Fitting a nanobody to A-type ATP synthase subunit E

An arginine stands near the end of the last helix of A-type ATP synthase subunit E from Methanococcales, beside a patch rich in leucine and isoleucine. This surface is our target, and the binder is a nanobody. The structures and effects described here are all computed, with each verdict coming from a model rather than an assay.

The target: MGVDKIKSKILDDAKAEANKIISEAEAEKAKILEKAKEEAEKRKAEILKKGEKEAEMTKSRIISEAKLEAKKKLLEAKEEIIEMAINKLKEELVKLPEQPEYKDKLIKLIKDGAISLGGGELIVRLNKRDMELIDDSTLWNLEKEVENATKKVTVLKKGEPVDIAGGCIIETADGLKSLDNSLEAIFNRNLNVIRARITEKLF

The starting nanobody: QVQLQESGGGLVQPGGSLRLSCAASGSISDIPMVGWYRQAPGKQREPVAISILGLISIYAEPVKGRFTISRDNAQNKVYLQMNSLKPEDTAVYYCWLAGPSPGSDSWGQGTQVTVSS

Residues are numbered straight along each chain, without an antibody numbering scheme. The target's arginine is Arg197, which begins in a salt bridge with the binder's Asp105. Each step makes one or more swaps in the template, the best nanobody so far, and is judged against it.

1. Which way does predicted binding move with proline 32 to histidine, isoleucine 52 to proline and glycine 54 to leucine? In CDR1, Pro32 rests on the target's Asn190 and Val193. In CDR2, Ile52 meets target Leu89, and the Gly54 backbone hydrogen-bonds to target Lys105. It drops sharply, leaving no reliable pose. Changing prolines and glycines can reshape loops, but no single swap can be blamed.

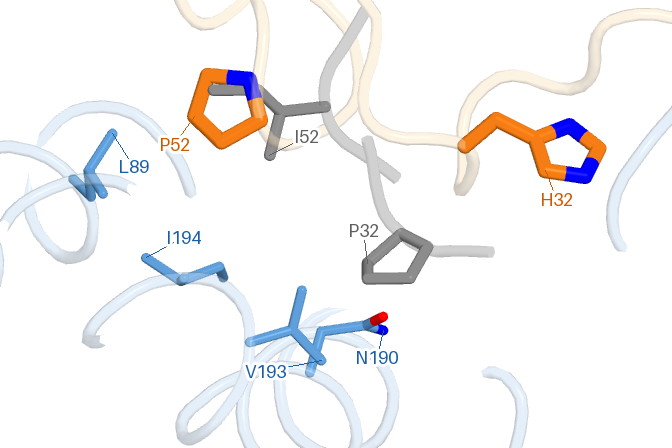
Isoleucine 52 to proline and proline 32 to histidine near target Leu89, Asn190, Val193 and Ile194, with old side chains gray, new ones orange and target residues blue. Each close-up shows one of several predicted models, with close polar atoms joined by dashes; some don't hold up in repeat predictions, and the text doesn't count them.

2. Are methionine 33 to tryptophan and proline 102 to glutamine likely to make the binder stickier? Met33, in CDR1, lies against the target's Arg197, and Pro102, in CDR3, against its Glu200. No, it is predicted to be far less sticky, and the model cannot place it with confidence. Tryptophan may be too bulky, or CDR3 may miss its rigid proline.

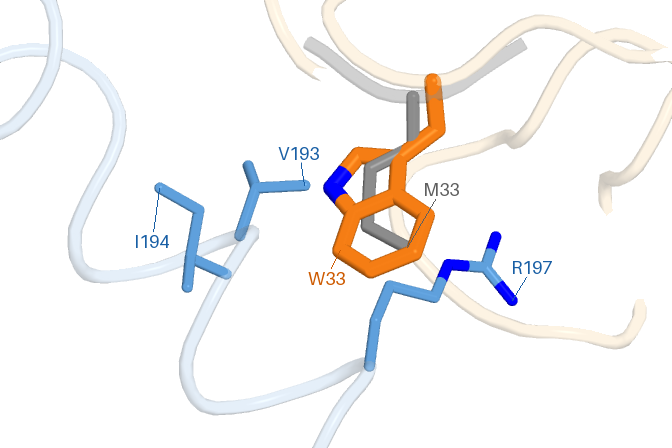
Methionine 33 to tryptophan beside target Val193, Ile194 and Arg197.

3. Does isoleucine 52 to tyrosine, replacing the side chain that touches target Leu89, weaken or strengthen the association? It weakens it greatly in the prediction, and no convincing complex forms. The larger ring may not fit among this template's side chains.

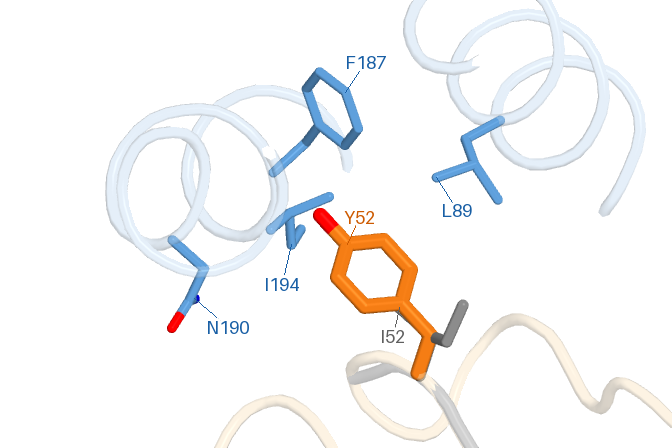
Isoleucine 52 to tyrosine, overlaid on the template's pose, near target Leu89, Phe187, Asn190 and Ile194.

4. Where does methionine 33 to isoleucine, at the CDR1 contact with target Arg197, take binding? Predicted binding rises sharply, and this becomes the template. Ile33 only grazes the target's Ile194 and Arg197. Elsewhere, the binder's Gly99 backbone gains a hydrogen bond to Arg197, and at target Lys201 a salt bridge from binder Asp105 replaces a hydrogen bond from binder Tyr37. The shorter side chain probably lets CDR3 settle around the arginine.

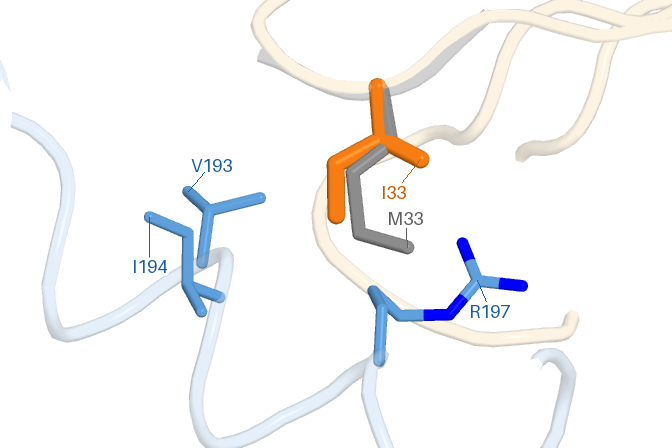
Methionine 33 to isoleucine beside target Val193, Ile194 and Arg197.

5. Is leucine 55 to isoleucine likely to tighten the grip? This CDR2 leucine nestles among the target's Leu93, Leu96, Leu109 and Leu183. No, the predicted grip is much looser, with no dependable pose. The two residues are equally greasy, but isoleucine branches nearer the backbone, so the pocket seems to select for shape.

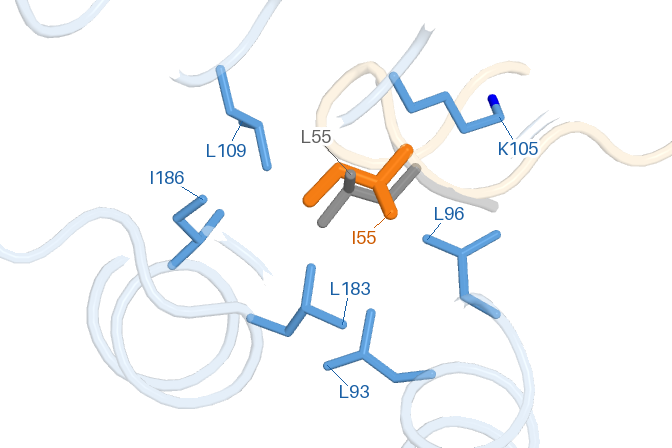
Leucine 55 to isoleucine among target Leu93, Leu96, Leu109 and Leu183.

6. Do glycine 54 to serine and leucine 55 to asparagine strengthen or weaken the association? The old pair supplies the backbone bond to target Lys105 and fills the leucine pocket. The swaps weaken the modelled association severely, and the binder's position becomes uncertain. Burying a polar amide among leucines is a plausible cause, although the serine may contribute.

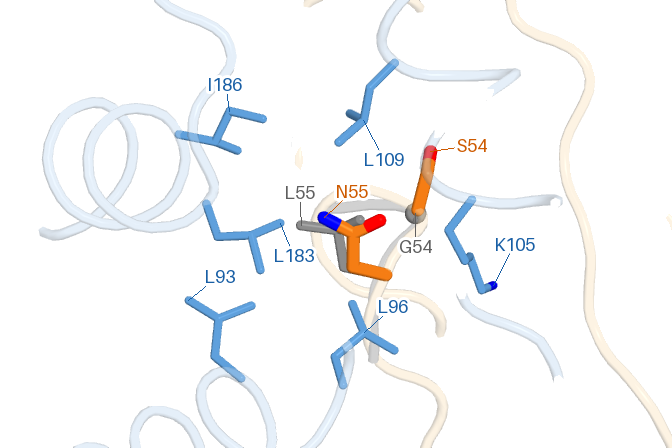
Leucine 55 to asparagine and glycine 54 to serine, overlaid on the template's pose, near target Leu93, Leu96, Lys105 and Leu109.

7. In which direction does binding go with proline 32 to leucine, where CDR1 meets the target's Asn190 and Val193? It goes steeply down in the model, which finds no trustworthy arrangement. Proline's compact ring may both fit against the helix and hold the loop in shape.

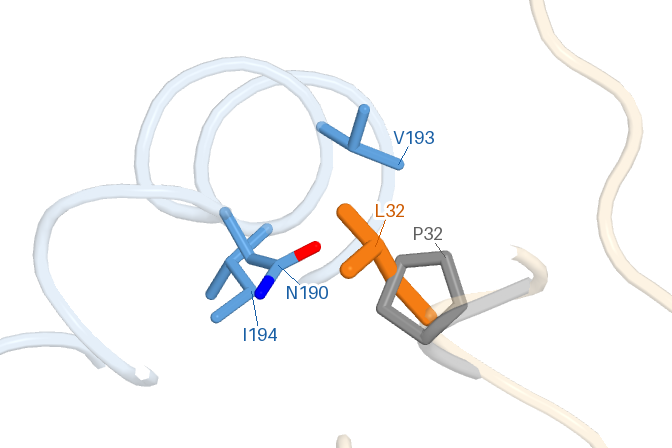
Proline 32 to leucine, overlaid on the template's pose, beside target Asn190, Val193 and Ile194.

8. Should leucine 53 to phenylalanine and tryptophan 96 to phenylalanine make a stickier binder? Leu53, in CDR2, sits among target Ile186, Phe187, Asn190 and Ile194, while Trp96, at the base of CDR3, leans on target Lys201. No, predicted binding is far poorer and the pose is unresolved. A ring at 53 could crowd its niche, or a smaller ring at 96 could undermine CDR3.

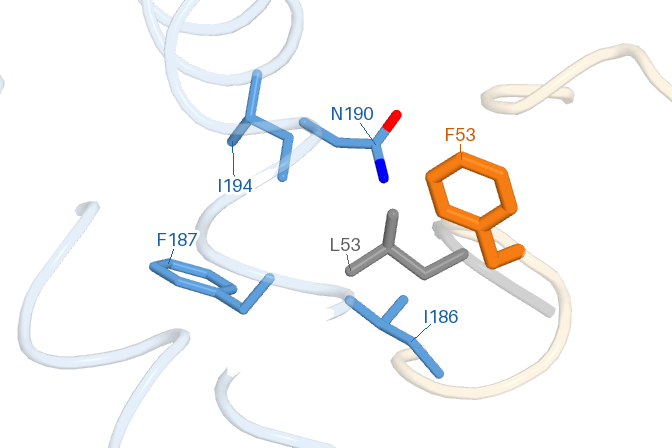
Leucine 53 to phenylalanine among target Ile186, Phe187, Asn190 and Ile194.

9. Does isoleucine 56 to asparagine loosen or firm up the association? This CDR2 isoleucine covers the target's Leu89, Glu92 and Leu93. The computed association loosens greatly, and no clear docking emerges. Asparagine is probably too polar to cover the two leucines well.

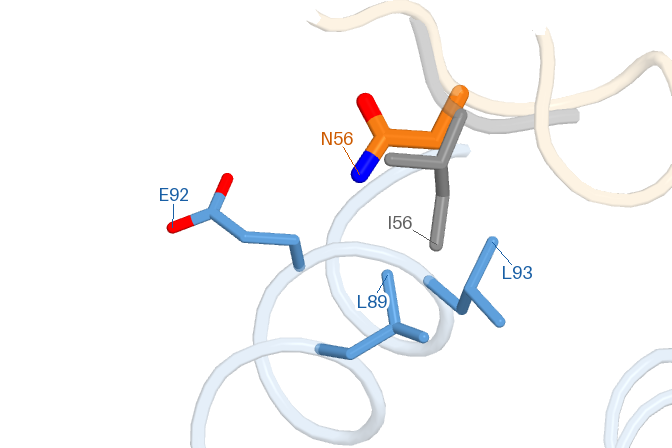
Isoleucine 56 to asparagine beside target Leu89, Glu92 and Leu93.

10. How does binding shift with isoleucine 52 to tyrosine and serine 101 to arginine? Ile52 touches target Leu89, and in CDR3 the Ser101 backbone hydrogen-bonds to target Arg197. Predicted binding improves, and both swaps enter the template. Tyr52 keeps Leu89, reaches the target's Ile198 and Phe203, and hydrogen-bonds to the backbone of its Thr199. Arg101 merely brushes Arg197, and the binder's Trp96 and Asp105 let go of target Lys201. The same tyrosine fares badly in step 3, so context matters. Ile33 may leave room that methionine does not, although Arg101 is also new.

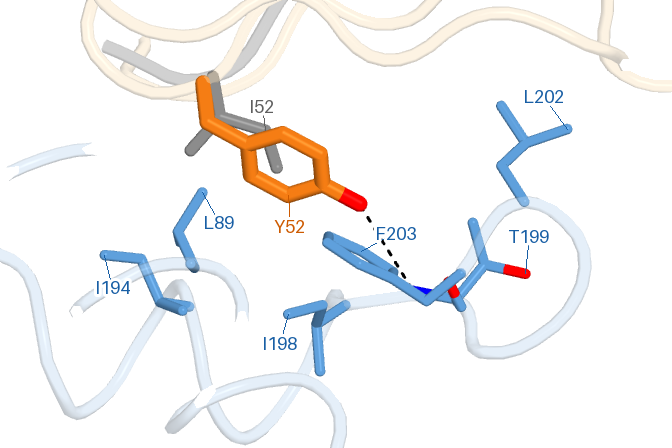
Isoleucine 52 to tyrosine near target Leu89, Ile198, Thr199 and Phe203.

11. Are isoleucine 33 to tyrosine and isoleucine 58 to leucine likely to add stickiness? Ile33 now contacts target Val193, Ile194 and Arg197, while Ile58, in CDR2, rests on the target's final residues, Leu202 and Phe203. No, the model predicts a large loss and cannot settle on a pose. As in step 2, a ring at 33 may be too big, but neither step tests that alone.

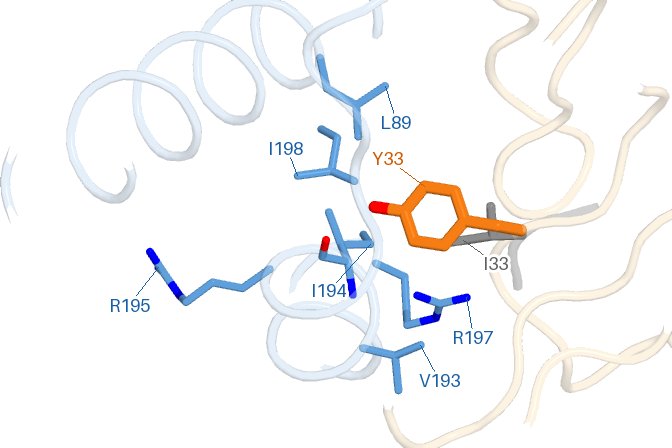
Isoleucine 33 to tyrosine, overlaid on the template's pose, near target Val193, Ile194 and Arg197.

12. Do isoleucine 58 to histidine, proline 100 to valine and arginine 101 to serine weaken or strengthen the association? Ile58 lies on target Leu202 and Phe203. In CDR3, Pro100 skims target Ala196 and Arg197, and Arg101 skims Arg197. The trio strengthens the predicted association and is carried forward. His58 keeps both contacts and adds packing and a hydrogen bond with target Glu92. Val100 touches only lightly, Ser101 regains its backbone bond to Arg197, and the binder's Pro102 now leans on that arginine too. The added polar bonds may explain the gain, though the credit cannot be divided.

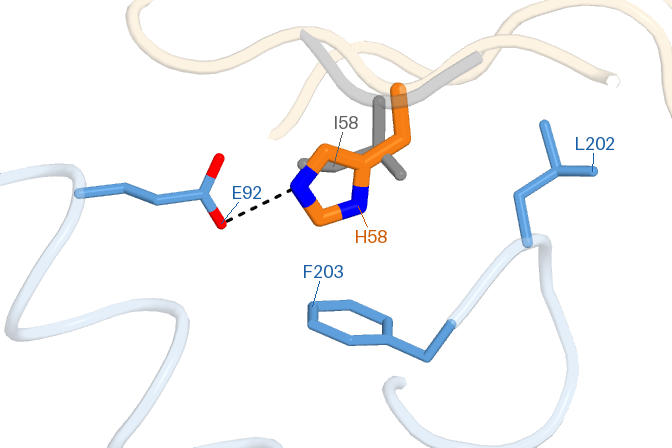
Isoleucine 58 to histidine beside target Glu92, Leu202 and Phe203.

13. Does binding go up or down with proline 32 to tryptophan, at the contact with target Asn190 and Val193? The prediction goes far down, with no credible pose. As with leucine, a bigger side chain apparently cannot stand in for proline's tight ring.

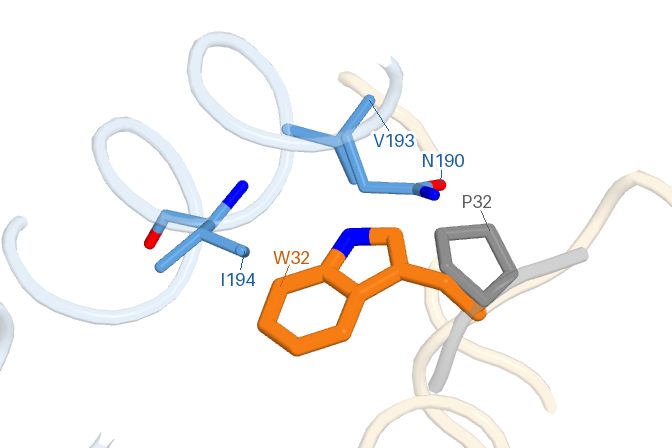
Proline 32 to tryptophan beside target Asn190, Val193 and Ile194.

14. Is the binder likely to be stickier with tyrosine 52 to isoleucine and histidine 58 to isoleucine, both starting residues? Tyr52 spans target Leu89 and Ile198, and His58 links target Glu92 with Leu202 and Phe203. No, it is predicted to be much less sticky. Ile52 reaches only Leu89, Ile58 makes no lasting contact, and the binder's Pro47 and Ile50 lose target Leu202. Together, the two rings seem to help secure the target's tail.

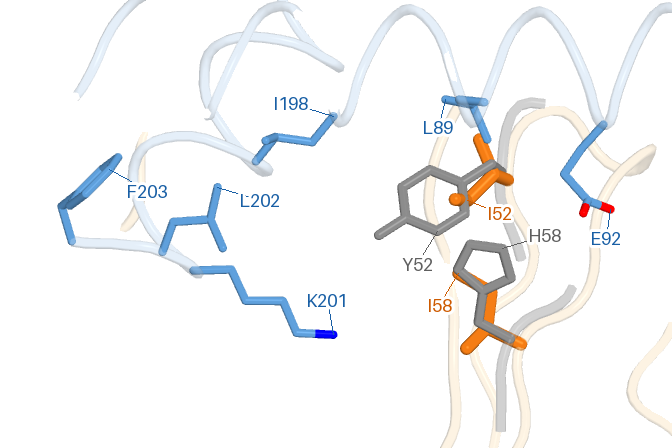
Tyrosine 52 to isoleucine and histidine 58 to isoleucine near target Leu89, Glu92, Ile198, Leu202 and Phe203.

15. Do glycine 54 to leucine, tyrosine 59 to histidine and serine 101 to threonine strengthen or weaken the association? The Gly54 and Ser101 backbones bond to target Lys105 and Arg197 respectively, while Tyr59, in CDR2, grazes target Leu202. The swaps weaken it in the model, though a pose survives. Leu54 rests against target Lys108, His59 still grazes Leu202, and Thr101 only brushes Arg197. Losing both backbone bonds probably outweighs the new packing.

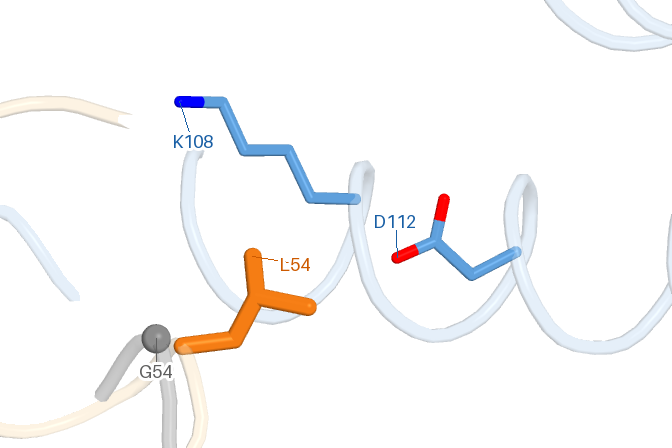
Glycine 54 to leucine beside target Lys108 and Asp112.

The best design overall comes from step 12: QVQLQESGGGLVQPGGSLRLSCAASGSISDIPIVGWYRQAPGKQREPVAISYLGLISHYAEPVKGRFTISRDNAQNKVYLQMNSLKPEDTAVYYCWLAGVSPGSDSWGQGTQVTVSS

It differs from the start at Ile33, Tyr52, His58 and Val100, and is predicted to bind far better, with a confidently modelled interface.

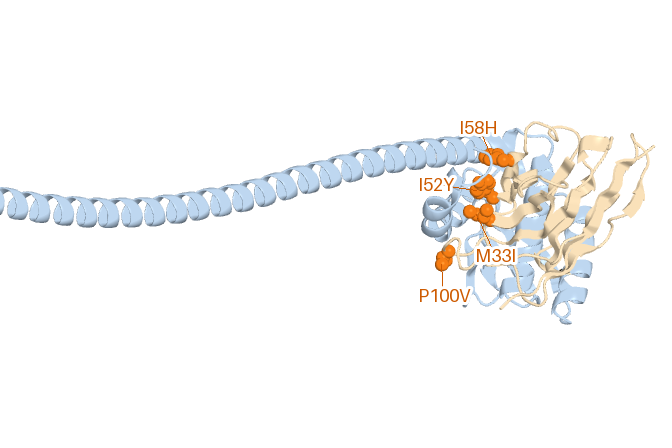
The final complex, with the target pale blue, the binder pale orange and side chains that differ from the start as orange spheres.

So what does this target want? The predictions favor a greasy, precisely shaped CDR2, with Leu53 against the last helix, Leu55 in the leucine pocket and Ile56 over target Leu89 and Leu93. They favor a compact CDR1, with proline at 32 and isoleucine at 33. With Ile33 present, the pairing of Tyr52 and His58 does well, reaching the target's tail and its Glu92.

Around this core, the preferred design keeps backbone hydrogen bonds from Gly54 to target Lys105 and from Gly99 and Ser101 to target Arg197, along with the Asp105 salt bridge to that arginine. The predictions argue against larger residues at 32, isoleucine at 55 and asparagine at 56. More tentatively, since these come only with other swaps, they also discourage rings at 33 or 53, asparagine at 55 and replacing the glycine at 54.